Shaping a minibinder against an ester cyclase

The target is an ester cyclase from Actinomycetes, and the sequence used may be one domain of the protein. The binding site combines a helix near its C-terminus with neighbouring loops, offering hydrophobic side chains alongside polar and acidic ones. All structures and binding effects described here are predicted by computation, and none has been measured.

Target sequence: MSTPEQNKAVLERYYEECLNKGNLDVIYEGATEDHISHGTAANGKEGVEHLKEWVRLQRASFPDLHVTVDDWILEGNKVVSRFTARGTHTGDDYAGLIPAQGRKLEIPGIVIDEFDDAGKIVESWFSMDSYDLATQLGAFDAPPA

Starting binder, 92 residues: EKKELSFSDRVIIFFLKFFLKKTKNPEVRKLLEELIERVEEGKEVDVEGLEYVKDNFKNPTVKKIVEQLIIFVKNRDSVDIRELFALIDLVL

In silico complex, binder last:
């Protein structure tokens, strides 16, 4: 049975290796095959591959993506991460909608991750203000000349 | 081409482009492209066109987003844009 500190360590590795360095296969070490993610494009769908694809797309838009966890809350089999995501929008259009214009992103979010007894992430709830994100990336600015 | 687009016009264009990504139906895609062009030309938004787009989608969240956009088009002060974006998170 994993401890709250062991569960946190799984997430620390995920943030550093997967999100910050782009070592996407680390997801298979930390999450179950049938992992369910909420608050992403794969919302409620079963399959860790959906989380991996989501991370790949974020890094495709922000090649310099860097996530800092500002606060950790550990309670039973759940870990809450309050994070700040930073990057420069120099890669792919975000969500195929917002053209890359070199805008800097700095946006807070919260994730709740639920673990099984073996220390694997089985379900995650992601929350972030997508209007704030779109605004920071220039989605509502006048088109370039 | 584009001229003096208001903030609300730019929000409308953003959502029309979002709907364009959510459908493969060529007829609906052509209608969405025409709606975008009309907004870019400063013309009034075709509510009947938006109703047709809404009826095309089966996903209830996407349909709700179109419905809220229709309300926003009819009265630019009637919809909290942040709430509209909260719905988009579920399908983005």

At the start, the binder's helix 1 lies against the target's loop residues Gly96 to Ile98 and Ala139 to Ala142. Its helix 5 meets the target's Asp129, Ser130, Tyr131, Ala134 and Phe140. Each candidate is made from the current lead, initially this starting design, and compared with it. Changes are always to the binder.

1. The first candidate changes Lys2 to Glu in the N-terminal loop, with Phe14 to Trp and Lys21 to Arg in helix 1. It ranks lower and is set aside. Phe14 originally rests on the target's Leu97, Ile98, Ala139 and Phe140, Lys21 rests on Gly96 and Leu97, and Lys2 has no lasting contact. Tryptophan may be too bulky here, but without a reliable pose for the candidate, the cause stays open.

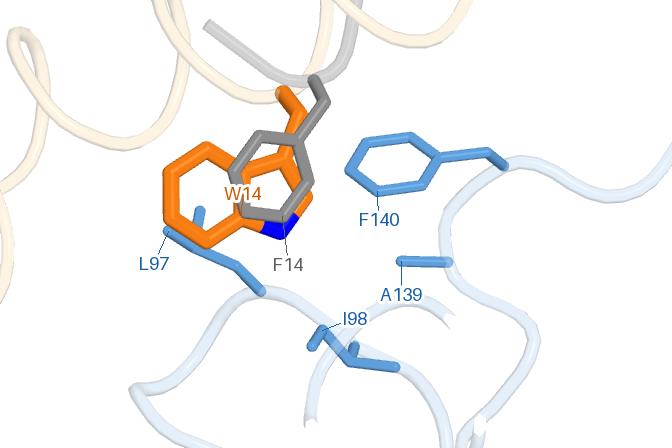
Phe14 to Trp beside the target's Leu97, Ile98, Ala139 and Phe140, with the old side chain gray, the new one orange and target residues blue. In every panel, a dashed line is a polar contact in that particular model; the description keeps to bonds found in a majority of the models.

2. With Arg82 to His and Leu90 to Gln in helix 5, predicted binding is stronger, and this becomes the current lead. Histidine stays against the target's Tyr131 but gives up arginine's salt bridge to Asp129. Gln90 grazes the target's Gly39 as well as the Asn43 that leucine skimmed, while the binder's Phe85 loses touch with Ala134. These contacts do not readily explain the gain.

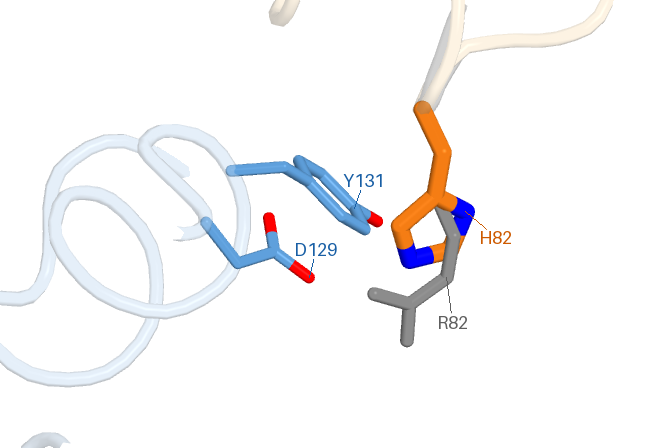
Arg82 to His near the target's Asp129 and Tyr131.

3. Ile81 to Pro and Ile88 to Tyr, both in helix 5, are predicted to strengthen binding greatly and are carried forward. Proline keeps the contact with the target's Tyr131, and Tyr88 settles against Ser130, which isoleucine only brushed. Helix 1 loses its hydrogen bond to the target's Phe140 backbone and its contacts with Ala139 and Gly96. Proline's rigidity near the start of the helix or tyrosine's broader surface could outweigh those losses.

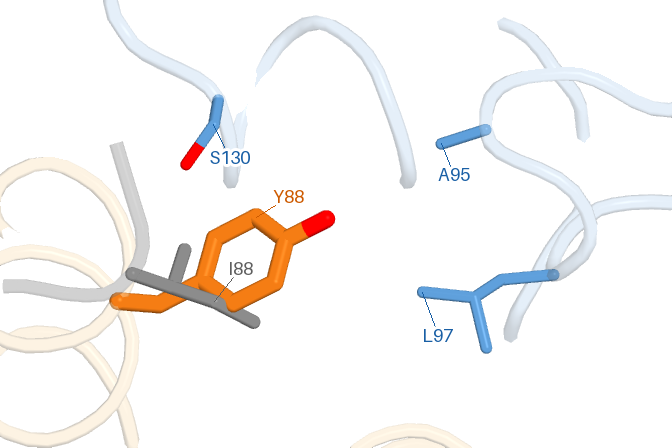
Ile88 to Tyr with the target's Ala95, Leu97 and Ser130.

4. This candidate pairs Phe14 to Leu in helix 1 with Phe85 to Met in helix 5. The modelled interaction gets much weaker, so the current lead stays. Phe14 had covered the target's Leu97, Ile98 and Phe140, and Phe85 its Tyr131 and Phe140. Neither replacement holds a stable contact, and the binder sits differently, suggesting that hydrophobicity alone cannot replace the shape of one or both rings.

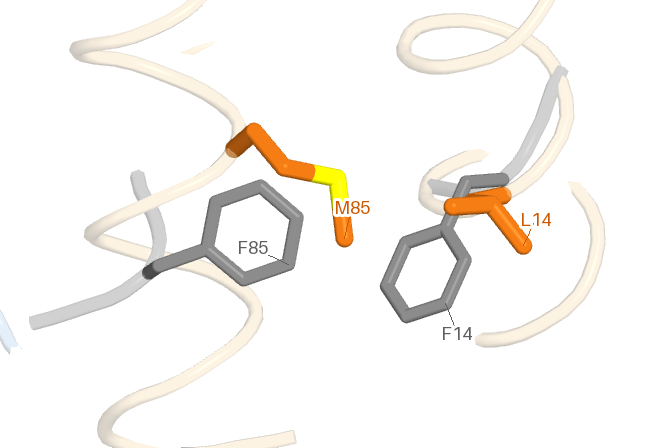
Phe14 to Leu and Phe85 to Met, with the old binder laid onto the new pose and no target residue close enough to draw.

5. Changing Arg10 to Met in helix 1 and Leu92 to Ala at the C-terminus leaves predicted binding about level, and neither is kept. Methionine lies along the target's Phe140, Asp141 and Ala142 as arginine does, without the hydrogen bond arginine now makes to the Asp141 backbone. Either residue at 92 merely skims the target's Thr40. Packing may therefore matter more than charge at position 10.

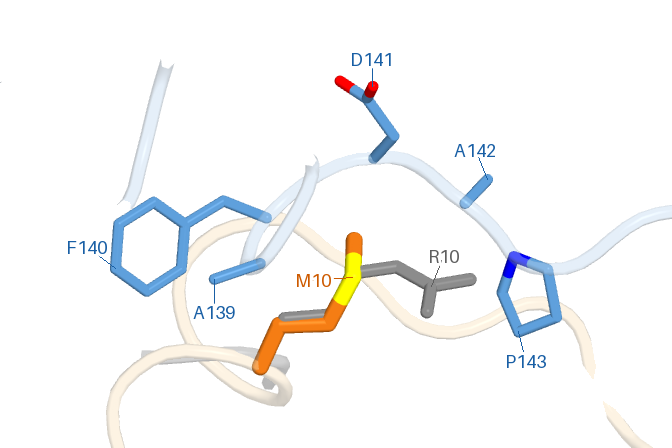
Arg10 to Met along the target's Ala139 to Pro143.

6. Pro81 to Val and Phe85 to Val, in helix 5, rank far lower and are dropped. Both valines still reach the target's Tyr131, and Val85 also meets Ser130 and Phe140. Helix 1 regains the contacts lost in candidate 3, while the binder's Tyr88 leaves Ser130. Valine offers less surface than phenylalanine and less rigidity than proline, so touching the same neighbours may not be enough.

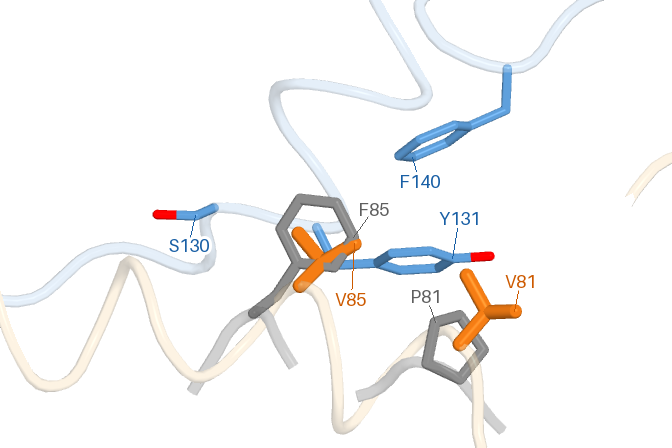
Pro81 to Val and Phe85 to Val beside the target's Ser130, Tyr131 and Phe140.

7. Next come Phe18 to Leu in helix 1 and Phe85 to Glu in helix 5. Predicted binding is much weaker, and the current lead is unchanged. Leu18 preserves the contact with the target's Leu97. Glu85 abandons the target's Tyr131 and Phe140, hydrogen-bonds to the Ser130 backbone and approaches the negative Asp129 as the pose shifts. Lost aromatic packing and charge repulsion are plausible causes.

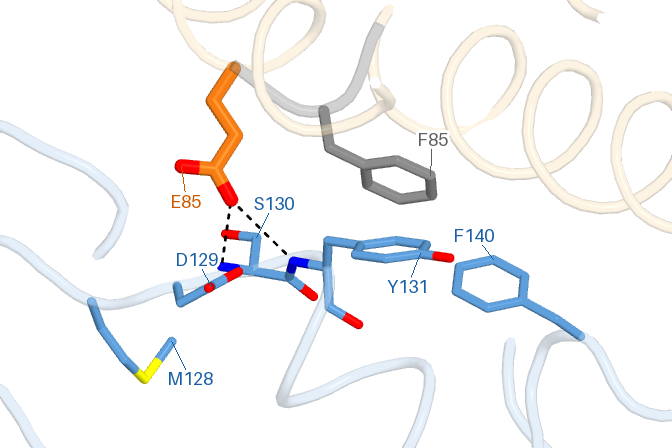
Phe85 to Glu among the target's Met128 to Tyr131 and Phe140.

8. Pro81 to Asn and Asp89 to Glu, in helix 5, are predicted to weaken binding sharply and are discarded. In the current lead, Pro81 rests on the target's Tyr131 and Asp89 hydrogen-bonds to Ser130. Asparagine is polar and glutamate lengthens the acidic side chain, so either could disturb the fit, but no dependable pose emerges to show how.

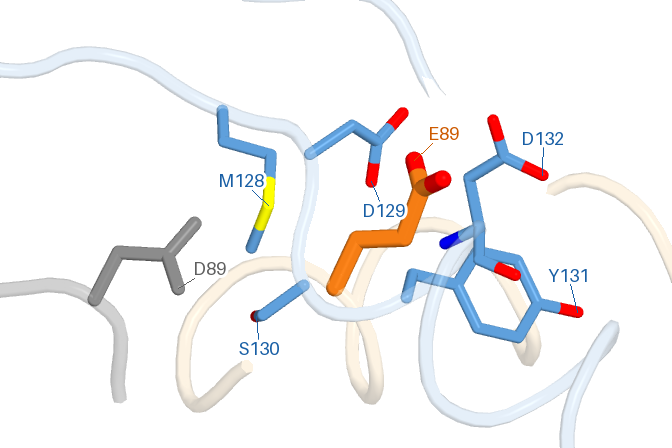
Asp89 to Glu near the target's Met128 to Asp132, with the candidate laid onto the earlier design's pose.

9. With Phe7 to Arg and Val11 to Leu in helix 1, the modelled interaction gets stronger, giving a new lead. Both positions keep their packing on the target's Phe140. Arginine adds hydrogen bonds to the target's Tyr131 and Thr135 and a salt bridge to Asp141, apparently suiting this polar rim. In helix 5, His82 gains a hydrogen bond to the target's Asp129 and Phe85 packs against Ser130, so several effects may contribute.

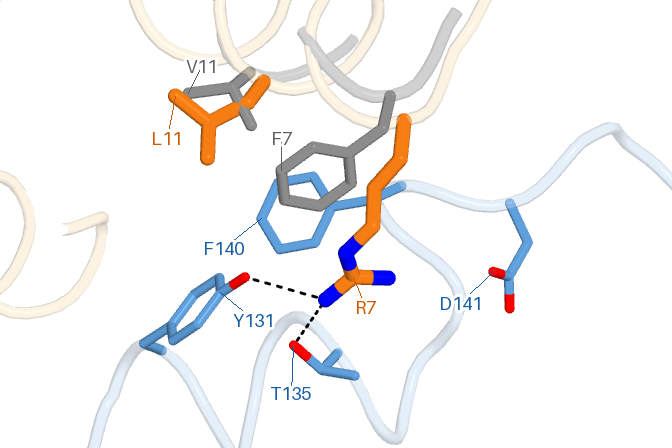
Phe7 to Arg and Val11 to Leu with the target's Tyr131, Thr135, Phe140 and Asp141.

10. This candidate combines Arg10 to Tyr in helix 1 with Glu1 to Asn and Leu92 to Ser at the chain ends. It ranks higher and becomes the current lead. Tyrosine extends arginine's coverage of the target's Phe140 to Ala142 as far as Pro143, and the binder's Phe85 recovers its contact with Ala134. Neither new terminal residue engages the target steadily, making the ring's fit a likely, though unproven, explanation.

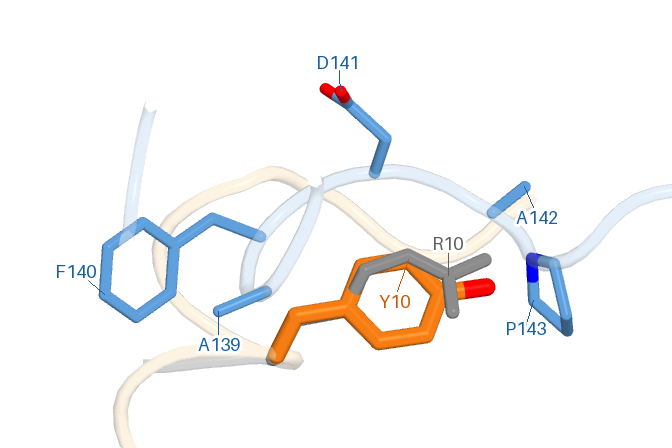
Arg10 to Tyr along the target's Ala139 to Pro143.

11. Lys17 to Leu in helix 1 and Tyr88 to Leu in helix 5 give weaker predicted binding and are not retained. Position 17 only brushes the target's Leu97 either way. Tyr88 now packs against that same residue in the current lead, whereas Leu88 finds no steady partner, perhaps because it is too short.

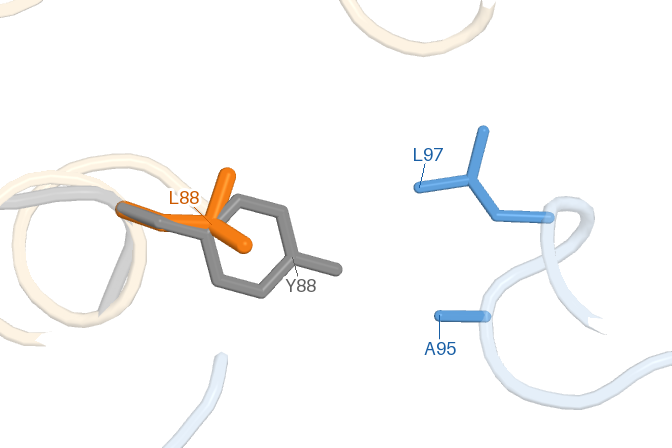
Tyr88 to Leu near the target's Ala95 and Leu97.

12. A candidate with Phe18 to Asp in helix 1, plus Phe85 to Tyr and Tyr88 to Arg in helix 5, ranks far lower and is dropped. Charges replace two rings that lay on the target's Leu97, and position 85 gains a hydroxyl amid the target's Ser130, Tyr131, Ala134 and Phe140. Each could disrupt hydrophobic packing, but the pose is too uncertain to tell.

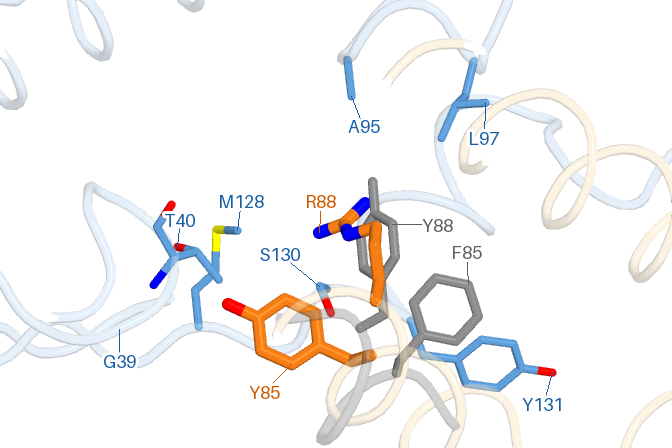
Phe85 to Tyr and Tyr88 to Arg near the target's Leu97, Ser130 and Tyr131, with the candidate laid onto the earlier design's pose.

13. Arg7 to Trp and Phe18 to Tyr, in helix 1, are predicted to weaken binding, so the current lead stands. Tyr18 still meets the target's Leu97. Trp7 packs on the target's Tyr131 and Phe140 but lacks arginine's hydrogen bonds to Tyr131 and Thr135. As in candidate 9, this position appears to prefer a flexible hydrogen-bond donor to a ring.

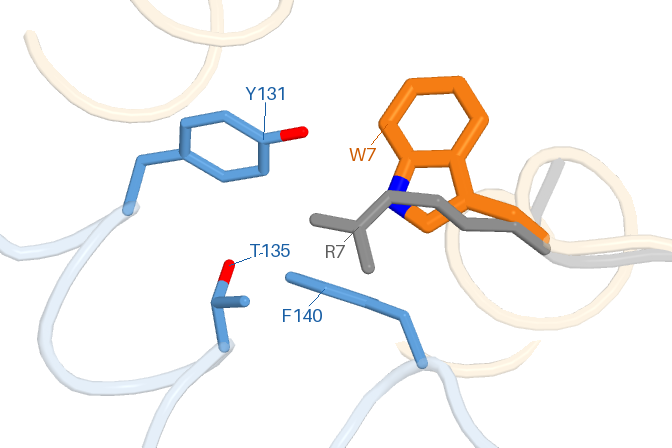
Arg7 to Trp beside the target's Tyr131, Thr135 and Phe140.

14. After Lys21 to Asn in helix 1 and Asp89 to His in helix 5, the modelled interaction gets weaker, and both are left behind. The shorter Asn21 only grazes the target's Leu97, where lysine packed. His89 keeps the hydrogen bond to the target's Ser130, adds one to the Gly39 backbone and trades packing on Thr40 for Gly39 and Phe126. An extra hydrogen bond does not guarantee a higher rank.

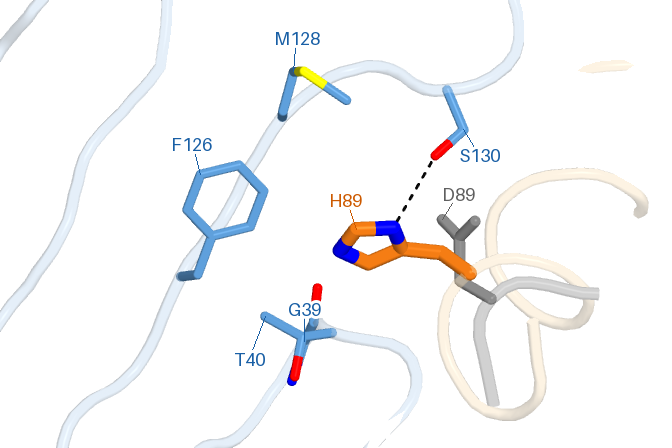
Asp89 to His with the target's Gly39, Thr40, Phe126 and Ser130.

15. Tyr10 to Met and Phe14 to Val, in helix 1, make predicted binding much weaker and are not adopted. Met10 loses the target's Asp141, and Val14 keeps Phe140 but no longer reaches Leu97 or Ile98. Since methionine was tolerated in place of arginine in candidate 5, suspicion falls more on the small valine, though losing tyrosine may also cost something.

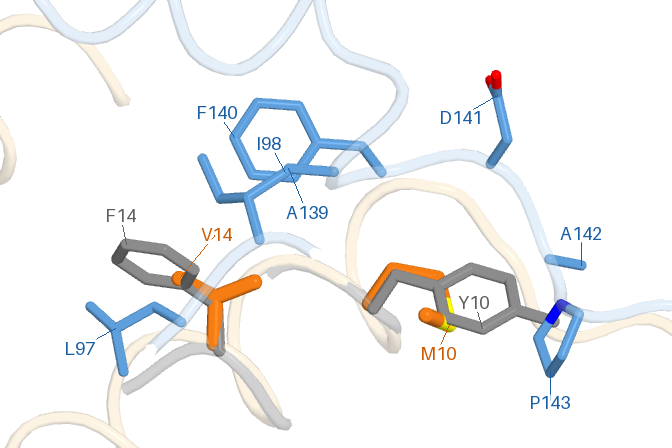
Tyr10 to Met and Phe14 to Val beside the target's Leu97, Ile98 and Ala139 to Pro143.

16. Tyr88 to Lys and Gln90 to Leu, in helix 5, rank lower and are set aside. Lysine fails to maintain tyrosine's packing on the target's Leu97. Position 90 hydrogen-bonds to the target's Asn43 through its own backbone, so leucine preserves that link. The missing ring at 88 is the likelier cause.

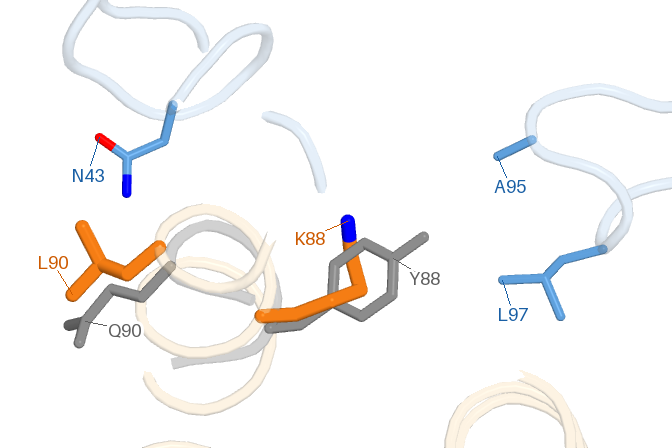
Tyr88 to Lys and Gln90 to Leu near the target's Asn43, Ala95 and Leu97.

17. With Asp89 to Pro and Gln90 to Glu in helix 5, predicted binding is weaker, and the current lead remains. The hydrogen bonds to the target's Ser130 and Asn43 give way to glancing contacts. The binder's Phe85 also lets go of the target's Ala134, and Tyr88 of Leu97. Proline this late in a helix may distort it and unsettle its neighbours.

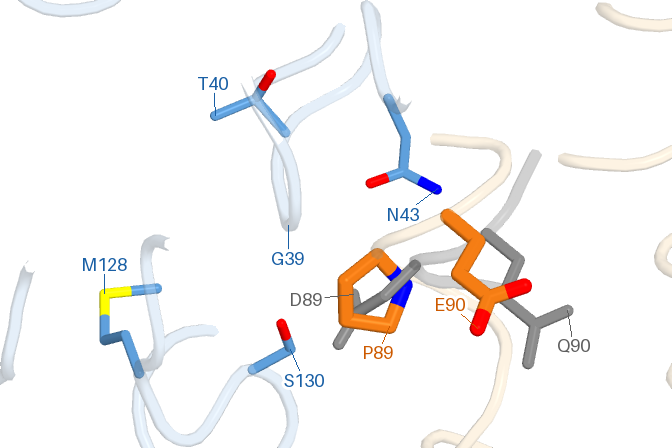
Asp89 to Pro and Gln90 to Glu near the target's Gly39, Thr40, Asn43 and Ser130.

18. Changing Tyr10 to Lys and Phe18 to Met in helix 1 makes the modelled interaction much weaker, and neither is kept. Lys10 gains a hydrogen bond to the target's Asp141 backbone but loses Ala142 and Pro143. Met18 still contacts the target's Leu97. Reduced packing surface at either position could account for the drop.

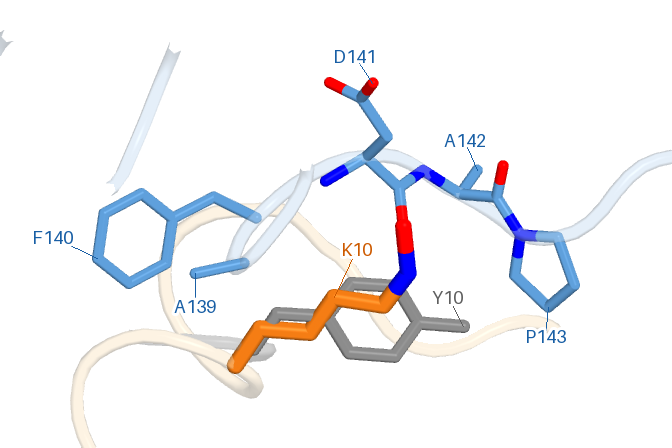
Tyr10 to Lys along the target's Ala139 to Pro143.

19. Tyr10 to Trp in helix 1 and Asp89 to Leu in helix 5 rank far lower and are discarded. Tryptophan covers the same stretch of the target as tyrosine, Phe140 to Pro143. Leu89 loses the packing on the target's Thr40 and cannot hydrogen-bond to Ser130 through its side chain. That is the clearer loss, although tryptophan's bulk may also contribute.

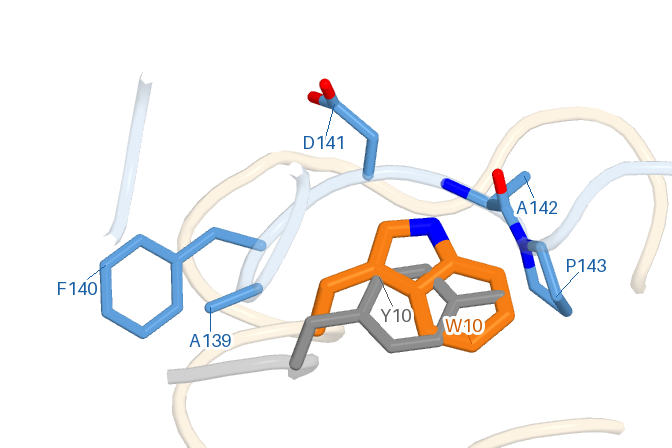
Tyr10 to Trp along the target's Ala139 to Pro143.

The best design overall is candidate 10, which accumulates the changes from candidates 2, 3, 9 and 10. It ranks far higher than the start, and its interface is predicted with confidence.

Final binder: NKKELSRSDYLIIFFLKFFLKKTKNPEVRKLLEELIERVEEGKEVDVEGLEYVKDNFKNPTVKKIVEQLIIFVKNRDSVDPHELFALYDQVS

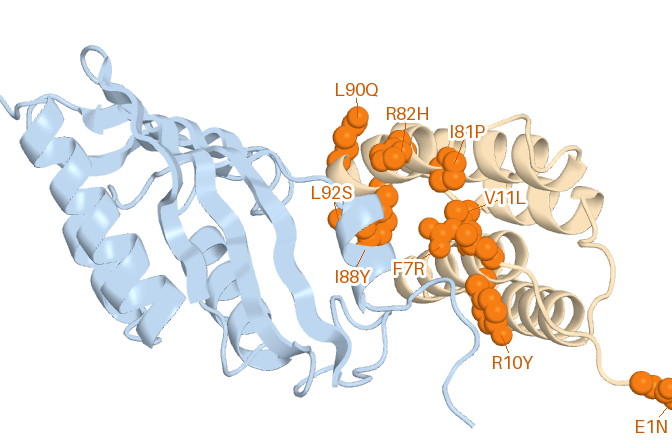
The whole final complex, with the target pale blue, the binder pale orange and side chains that differ from the start as orange spheres.

Because every candidate carries several changes, preferences at single positions are inferences. The predictions favor a hydrophobic centre in which the binder's Phe14 spans the target's Leu97, Ile98 and Phe140, and its Phe85 sits against Ser130, Tyr131, Ala134 and Phe140. Around these, they favor Tyr10 and Leu11 on the target's Phe140 loop, the rings of Phe18 and Tyr88 with the long Lys21 on the target's Leu97, and a compact Pro81 on its Tyr131.

At the rim, they favor well-placed polar groups: the binder's Arg7 bonding to the target's Tyr131 and Thr135, His82 to Asp129, Asp89 to Ser130, and the backbone of position 90 to Asn43. They argue against replacing the phenylalanines at 14 and 85, especially with small side chains or with an acid near the target's Asp129. They also disfavor removing the rings that face the target's Leu97, returning to a ring at position 7, and giving up the short aspartate at 89.